Student: The target is an anti-sigma factor antagonist from Spirochaetota: MEPINIKDTLKINPVKSLDIEGAIVLELEGYLDTYNSKSFQQYMSEVIDEGFKYVVVDCQNLNYVSSTGIGSFTSFNRMLMQKKGELILVKMIPKVYEVFKLLGFLSFFKIFSTFDEAKDFLKNKKSGGESTQTTVSEAVSENSIFPLTSNCPVCSKDLRFSKPGKFRCPSCKSILSVTDDGKIEKV

The starting binder is a nanobody, numbered sequentially along its chain: QVQLVESGGGLVQAGGSLRLSCAASGFTISGSNVWWYRQAPGKEREWVAAIFEGGSFTWYADSVKGRFTISRDNAKNTVYLQMNSLKPEDTAVYYCNVLKPEPRFKVSDYWGQGTQVTVSA

A model of the two together, with the target as the first chain:
Amino acid sequence: MEPINIKDTLKINPVKSLDIEGAIVLELEGYLDTYNSKSFQQYMSEVIDEGFKYVVVDCQNLNYVSSTGIGSFTSFNRMLMQKKGELILVKMIPKVYEVFKLLGFLSFFKIFSTFDEAKDFLKNKKSGGESTQTTVSEAVSENSIFPLTSNCPVCSKDLRFSKPGKFRCPSCKSILSVTDDGKIEKV
Amino acid sequence: QVQLVESGGGLVQAGGSLRLSCAASGFTISGSNVWWYRQAPGKEREWVAAIFEGGSFTWYADSVKGRFTISRDNAKNTVYLQMNSLKPEDTAVYYCNVLKPEPRFKVSDYWGQGTQVTVSA
């Protein structure tokens, strides 16, 4: 993948440093809004066309996102899921995280505070092939209750959740919904 | 030159209403996310309400939900916070905050100087 400068609004710098087959890191700098979201989606389509399935987006220098910008991430996540891949967002700043939270997208995305957490998640996914009991963490909230240790409401297996979202219990295979306040329910 | 000017604060009895204004000059506020924050003496600044670009999405802190309404008037380049059923615990300096995308990958974080709201028992 080649770096791109979208209208002096958003830089995307591809880095292949995960040592994981089919994975790429995309470093973002600037902002994502209505004016650049189409070009961002086009670049994401090229990433998929180049054969990448596991995309880690480094959001440390992504300083603003609109609702349209989140829509671009949602579209990209759907495309990767159709290819049995993953979209992972890391190092999201508090103001951008708040936009995701307020729009109700925290449970939709794999969001980690560190790059190492993203690497660990991908290594476990490639070796196991399923999102399971693998622990991940989210540290963007000052009062986060994650990582959360709890029992599966179906089979009582001890589970560790690093973030809110939907997870498959490794024991009973039930799909679990974990809210950002720590409620765990069978889907 | 970019400015945010809050106004509409004052002294009001409990149960009363105030409308705060955040008037922007030097840029168009309709394309920006806008937050209201407040800070009571001796307390940390807390988020109160948000309105995101285009005015379609609004959110409120639990402490003000149902009493406060954030809105936008694009013709006046102004965001409002309508505060109803005011309580003494709403006493604070209220701040408007805007994030503005800028050329060359920058985002400016603008704050007004604040407007005092005092709610007497």
């Amino acid at each position: 993948m080649e770096p791109i400068n979208i209208k002096d609004t958003l830089k995307i710098n591809p880095v292949k440093s995960l040592d994981i087959e089919g994975a790429i890191v995309l470093e973002l700098e600037g902002y994502l809004d209505t004016y650049n979201s189409k070009s961002f989606q086009q670049y994401m389509s090229e990433v998929i066309d180049e054969g990448f399935k596991y995309v880690v987006v480094d959001c440390q220098n992504l300083n603003y996102v609109s609702s349209t910008g989140i829509g671009s991430f949602t579209s990209f996540n759907r495309m990767l899921m159709q290819k049995k891949g993953e979209l992972i967002l890391v190092k999201m700043i508090p103001k951008v995280y708040e936009v995701f939270k307020l729009l109700g997208f925290l449970s939709f995305f794999k969001i980690f505070s560190t790059f190492d957490e993203a690497k660990d998640f991908l290594k476990n996914k490639k070796s196991g092939g399923e999102s399971t009991q693998t622990t991940v963490s989210e540290a963007v909230s000052e009062n986060s209750i994650f990582p959360l240790t709890s029992n599966c409401p179906v089979c009582s297996k001890d589970l560790r959740f690093s973030k809110p979202g939907k997870f498959r219990c490794p024991s009973c295979k039930s799909i679990l919904s974990v809210t950002d306040d720590g409620k765990i329910e069978k889907v | 030159q970019v400015q945010l000017v809050e106004s509409g604060g004052g002294l009001v009895q409990a149960g009363g209403s105030l409308r705060l204004s955040c008037a922007a000059s030097g840029f168009t506020i309709s394309g920006s996310n806008v937050w209201w924050y407040r800070q009571a003496p001796g307390k940390e600044r807390e988020w109160v309400a948000a309105i995101f670009e285009g005015g379609s999405f609004t959110w409120y802190a639990d402490s003000v939900k149902g009493r406060f309404t954030i809105s936008r008037d694009n013709a006046k380049n102004t965001v409002y916070l309508q505060m109803n059923s005011l309580k003494p615990e709403d006493t604070a300096v209220y701040y408007c905050n805007v994030l503005k995308p800028e050329p060359r990958f920058k985002v400016s974080d603008y704050w007004g100087q604040g407007t005092q709201v005092t709610v007497s028992a």

All structures and binding effects here are computed estimates, which only experiments could confirm.

With valine in place of the binder's Pro101, is it predicted to become less sticky toward the target?

Tutor: Yes, less sticky. Pro101, in the CDR3 loop, rests against the target's Tyr31 and Tyr64, and with valine the binder has no reliable placement. Proline restricts the backbone, so it may help shape this loop.

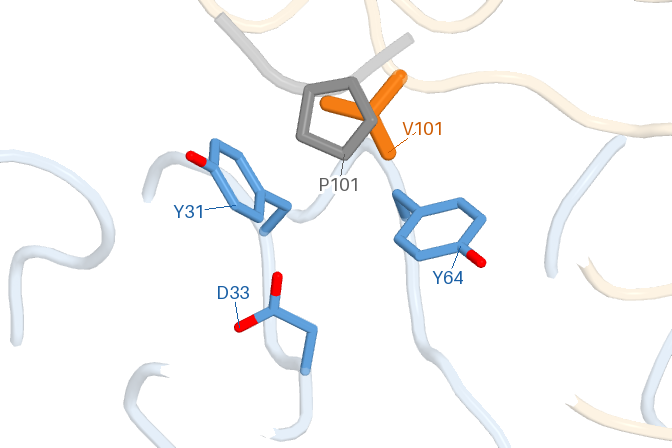
Valine in place of Pro101 near target Tyr31 and Tyr64, with the old side chain gray, the new one orange and target residues blue. In every panel, a dashed line is a polar contact in that particular model; the description keeps to bonds found in a majority of the models.

Student: Do alanine in place of Glu53 and leucine in place of Pro101 leave binding intact?

Tutor: No, they impair predicted binding. Glu53, in CDR2, hydrogen-bonds to the target's Thr34 and Ser66, which alanine's side chain cannot do. The proline is also gone and the new arrangement is uncertain, so neither swap can be singled out.

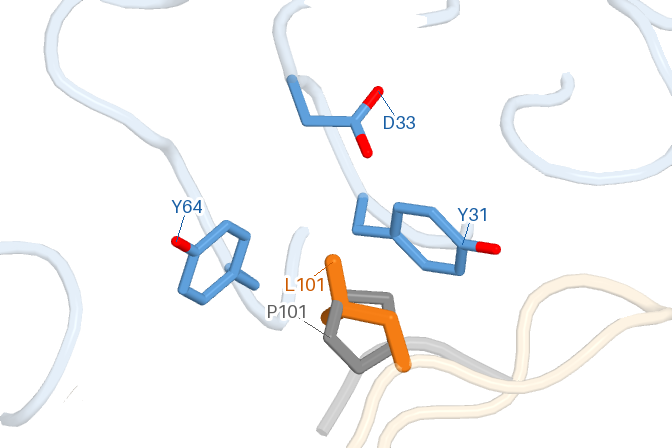
Leucine in place of Pro101, near target Tyr31, Asp33 and Tyr64.

Student: Say whether aspartate in place of Phe57, with proline in place of Phe105, raises binding.

Tutor: It doesn't; it lowers computed binding and leaves the fit unresolved. In the baseline, our best design so far, Phe57 meets the target's Ser67 and Leu103. Phe105 lies along target residues Asp8 to Lys11, with a backbone hydrogen bond to Asp8. Both aromatic rings are lost, and proline could also disturb that bond.

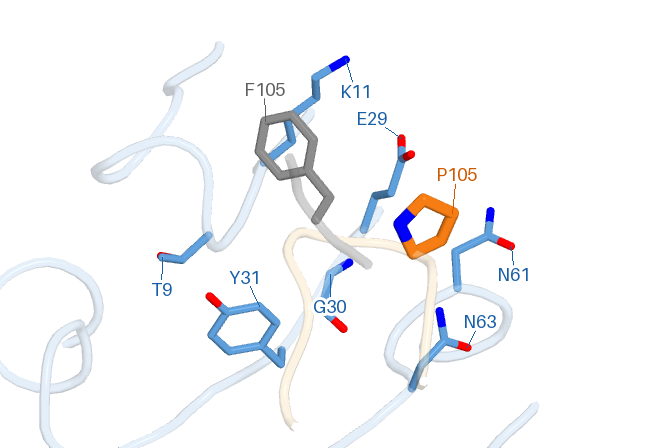
Proline in place of Phe105, overlaid on the baseline complex near target Thr9, Lys11 and Glu29.

Student: With isoleucine in place of Phe52 and methionine in place of Pro101, does the binder become less sticky?

Tutor: Yes, it is predicted to. Phe52, in CDR2, sits against the target's helical Val99, Leu102 and Leu103. Both replacements are hydrophobic, so shape may be the issue, but there is no dependable structure to show it.

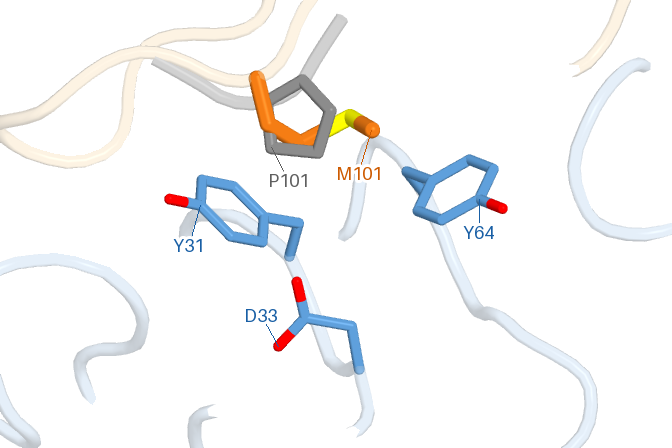
Methionine in place of Pro101, near target Tyr31, Asp33 and Tyr64.

Student: Do methionine in place of Phe52 and serine in place of Phe57 leave binding intact?

Tutor: No, modelled binding is impaired. Both phenylalanines touch the target's Leu103. A flexible chain and a small polar one might cover that greasy surface less well, though their contacts cannot be assigned.

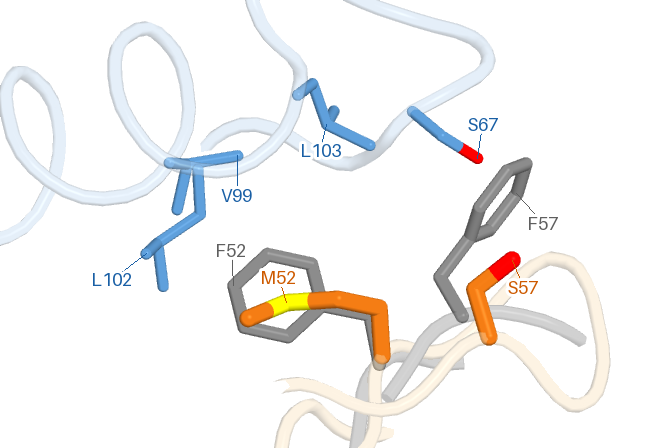
Methionine in place of Phe52 and serine in place of Phe57, overlaid on the baseline complex near target Ser67 and Leu103.

Student: Say whether tyrosine in place of Leu99, with leucine in place of Arg104, raises binding.

Tutor: It doesn't; predicted binding falls. In the baseline's CDR3, Leu99 touches the target's Tyr64 and Lys95, while Arg104 pairs its backbone with that of target Asp8. This design finds no convincing position, and either swap could be responsible.

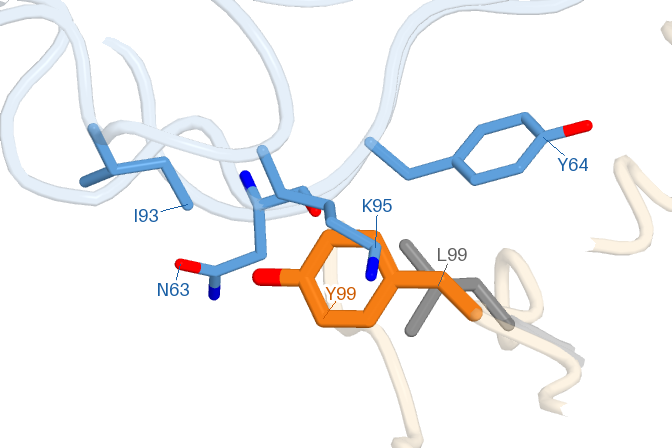
Tyrosine in place of Leu99, overlaid on the baseline complex near target Asn63, Tyr64 and Lys95.

Student: With glutamine in place of Asn33 and valine in place of Pro101, does the binder become less sticky?

Tutor: No, it is predicted to be stickier, and this becomes the baseline. Gln33, in CDR1, keeps asparagine's contact with target Tyr64 and adds a hydrogen bond to the backbone of target Val65. Val101 touches the same tyrosines as proline. Elsewhere, the binder's Trp35 gains contact with target Leu102, while its Glu53 loses the bond to target Ser66.

Since valine alone is unfavorable, glutamine makes the difference here, probably because its extra carbon brings the amide within reach of the backbone.

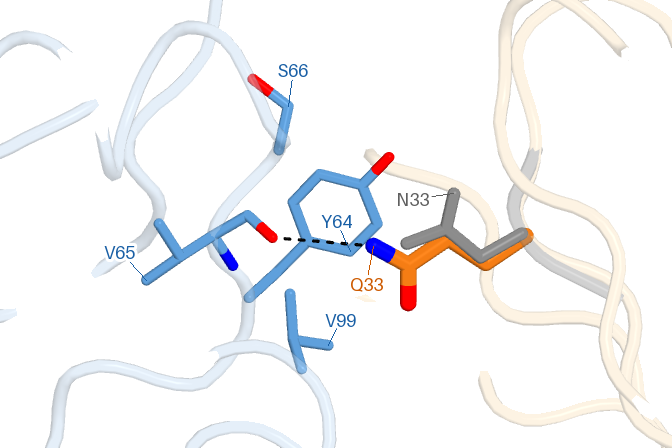
Glutamine in place of Asn33 near target Tyr64 and Val65, with the earlier binder overlaid on the new complex.

Student: Does serine in place of Phe52 leave binding intact?

Tutor: No, it severely impairs predicted binding. The ring's contacts with target Val99 and Leu103 disappear, and serine only grazes target Ser67. This suggests that the helical patch needs hydrophobic cover.

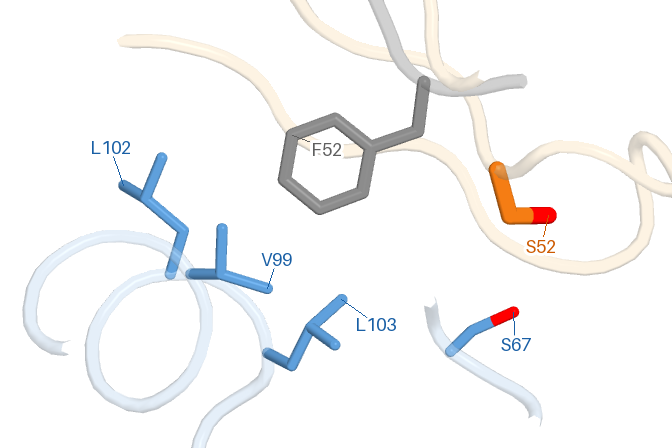
Serine in place of Phe52, near target Ser67, Val99 and Leu103.

Student: Say whether leucine in place of both Phe52 and Phe57 raises binding.

Tutor: It does in the prediction, and both swaps join the baseline. Leu52 still meets target Leu103 but no longer Val99. Leu57 has no consistent contact, where phenylalanine only brushed Leu103. The binder's Glu53 now leans on target Tyr64, but these contacts do not clearly explain the gain.

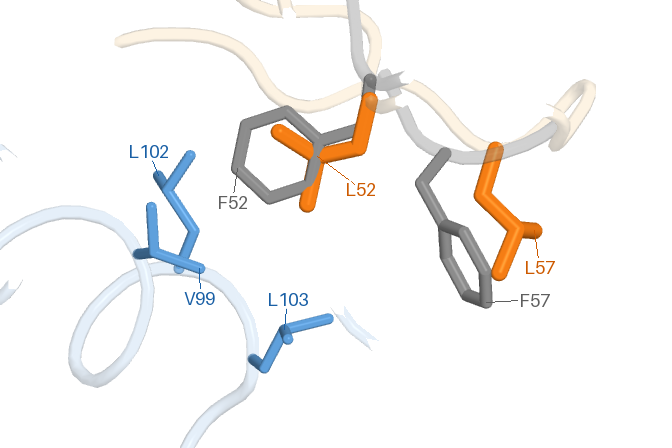
Leucine in place of Phe52 and Phe57, near target Val99, Leu102 and Leu103.

Student: With valine in place of Leu99 and leucine in place of Glu102, does the binder become less sticky?

Tutor: No, it is computed to be about equally sticky, so the baseline stays. The shorter valine keeps contact with target Tyr64 but loses Lys95. Binder position 102 bonds to target Tyr31 through its backbone, which leucine supplies as well.

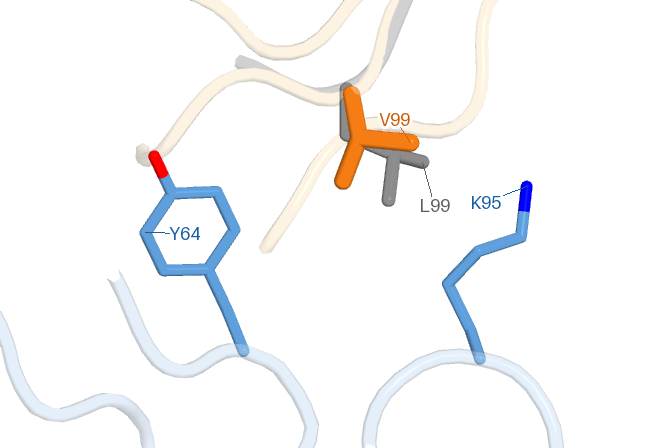
Valine in place of Leu99 near target Tyr64 and Lys95, with the baseline overlaid on the new complex.

Student: Do phenylalanine in place of Val101 and asparagine in place of Phe105 leave binding intact?

Tutor: No, predicted binding drops sharply, and no trustworthy complex emerges. A large ring may crowd valine's spot against target Tyr31 and Tyr64, while asparagine may fail to replace Phe105's broad contact along target Asp8 to Lys11.

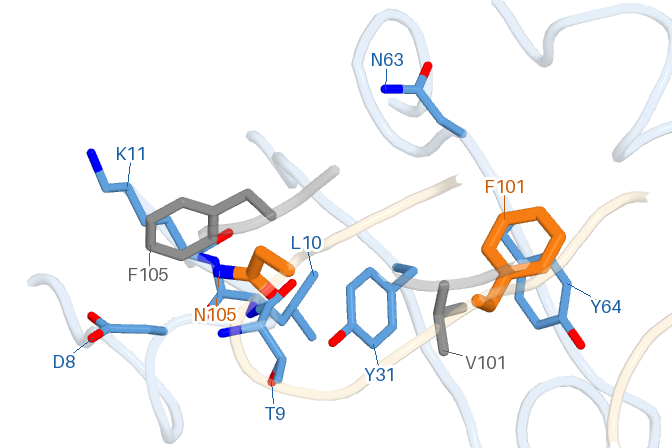
Phenylalanine in place of Val101 and asparagine in place of Phe105, overlaid on the baseline complex near target Asp8, Tyr31 and Tyr64.

Student: Say whether valine in place of Ala50, with lysine in place of Leu99, raises binding.

Tutor: It doesn't; it greatly lowers expected binding. Ala50 lightly touches target Leu102, and valine may not fit there. Lysine would bring a positive charge to where leucine meets the target's own Lys95. Both explanations are tentative, since the binder's position is unclear.

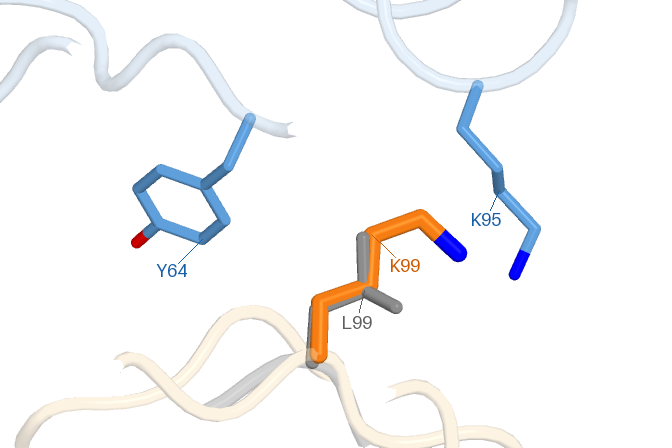
Lysine in place of Leu99, overlaid on the baseline complex near target Tyr64 and Lys95.

Student: With glycine in place of Leu99 and alanine in place of Val107, does the binder become less sticky?

Tutor: Yes, less sticky as modelled. Glycine loses target Lys95 and scarcely reaches Tyr64, while alanine keeps target Asn63 and Tyr64 but loses Tyr31. Hydrogen bonds from the binder's Trp59, Glu102 and Arg104 vanish too, suggesting that trimming these side chains loosens the wider interface.

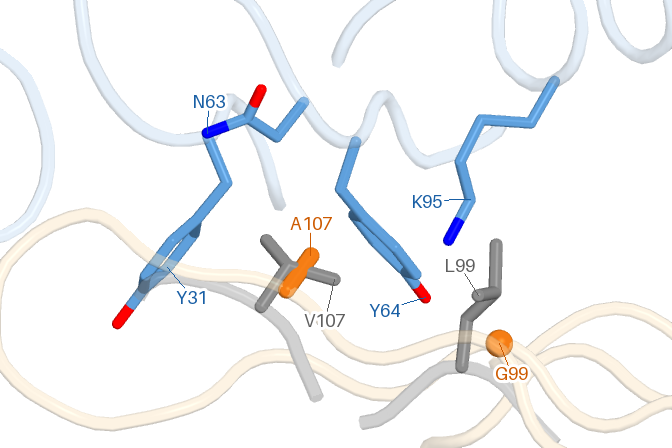
Glycine in place of Leu99 and alanine in place of Val107, near target Tyr31, Asn63, Tyr64 and Lys95.

Student: Does tyrosine in place of Phe105 leave binding intact?

Tutor: Yes, predicted binding is essentially untouched, and the baseline keeps phenylalanine. Tyrosine preserves the ring's contacts and adds hydrogen bonds to target Asn5 and Asp8. Those may merely repay the cost of taking its hydroxyl out of water.

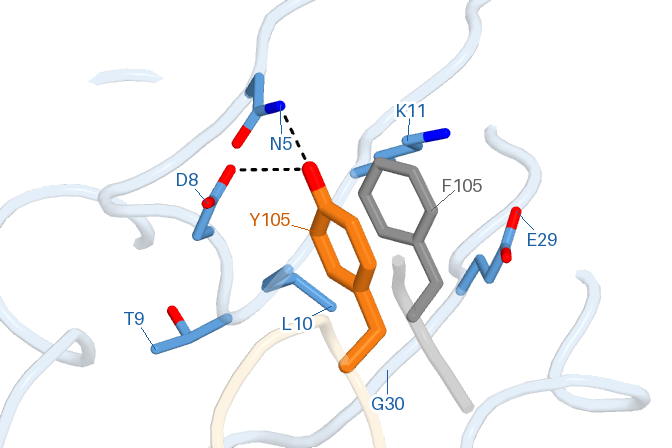
Tyrosine in place of Phe105, near target Asn5, Asp8 and Lys11.

Student: Say whether glutamate in place of Leu52, with arginine in place of Lys106, raises binding.

Tutor: It doesn't; it lowers computed binding. Glutamate gives up target Leu103 and only skims Ser67, while arginine, like lysine, hardly meets target Tyr31. Lost hydrophobic contact is a plausible cause, as with serine at 52, though arginine may contribute.

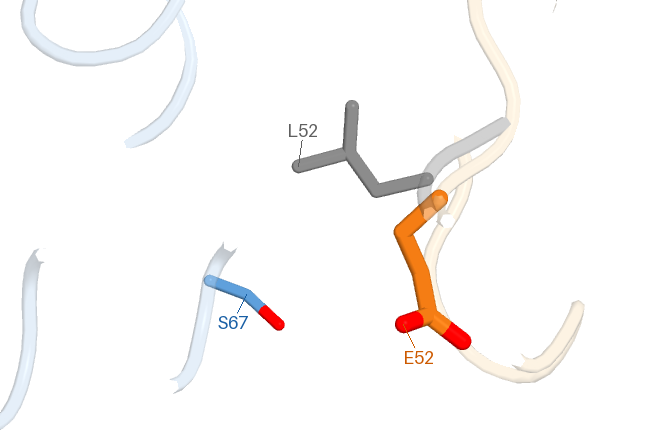
Glutamate in place of Leu52 near target Ser67, with the baseline overlaid on the new complex.

Student: With phenylalanine in place of Lys106, does the binder become less sticky?

Tutor: Yes, it is predicted to be less sticky. Either side chain makes only glancing contact with target Tyr31, so the contacts do not explain the loss.

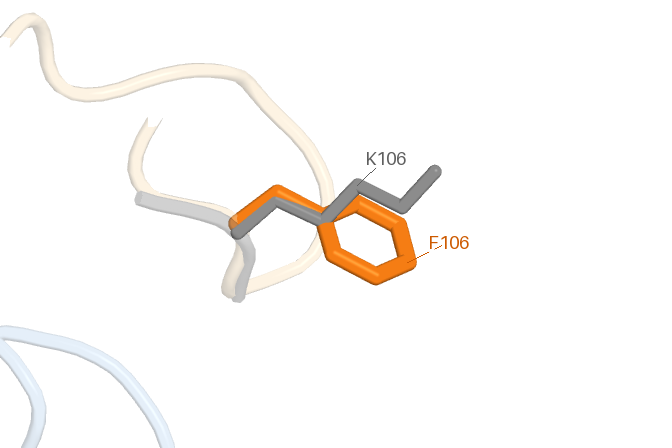
Phenylalanine in place of Lys106, with no target residue close enough to draw.

Student: Does tyrosine in place of Leu99, by itself, leave binding intact?

Tutor: Yes, and it improves predicted binding, so it joins the baseline. Tyrosine keeps leucine's contacts with target Tyr64 and Lys95, and also reaches target Asn63, hydrogen-bonding to its backbone. The earlier loss with this swap may therefore reflect the accompanying leucine at 104, or the different baseline.

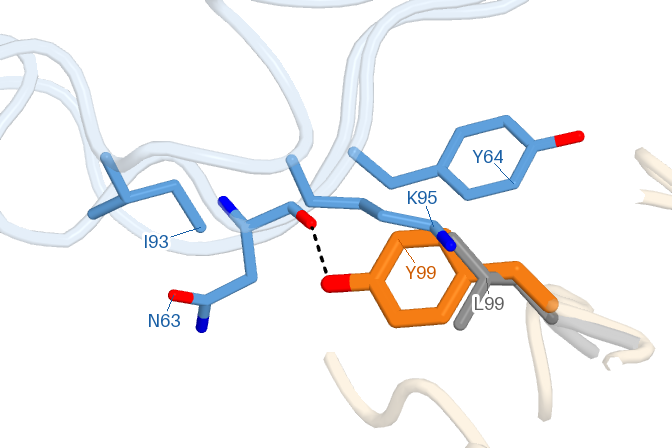
Tyrosine in place of Leu99 near target Asn63, Tyr64 and Lys95, with the earlier binder overlaid on the new complex.

Student: Which design is best overall?

Tutor: The one carrying Gln33, Leu52, Leu57, Tyr99 and Val101. Its interface is confidently modelled, and it is predicted to bind far better than the start: QVQLVESGGGLVQAGGSLRLSCAASGFTISGSQVWWYRQAPGKEREWVAAILEGGSLTWYADSVKGRFTISRDNAKNTVYLQMNSLKPEDTAVYYCNVYKVEPRFKVSDYWGQGTQVTVSA

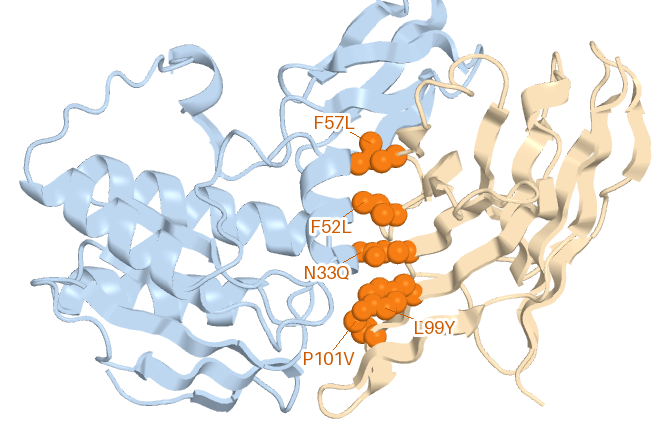
The final complex, with the target pale blue, the binder pale orange and side chains that differ from the start as orange spheres.

Student: What does this target want from a binder?

Tutor: The predictions favor surrounding the target's Tyr64. Glutamine at binder position 33 and tyrosine at 99 both touch it while hydrogen-bonding to the neighboring target backbone, and valines at 101 and 107 add compact hydrophobic contact. They also favor an aromatic ring at 105, either phenylalanine or tyrosine, along target Asp8 to Lys11.

On the helical side, they favor a hydrophobic residue at 52, with leucine doing best when paired with leucine at 57. The binder's Trp35, Trp47 and Trp59 cover target Leu102, and its Tyr37 and Asn97 hydrogen-bond to target Lys95, though no swap tests these.

They disfavor serine at 52, phenylalanine at 106, and replacing Pro101 without Gln33. On the less certain evidence of paired swaps, they also argue against glutamate at 52, lysine at 99, a bulky ring at 101, losing the ring at 105, and shrinking 99 and 107 together.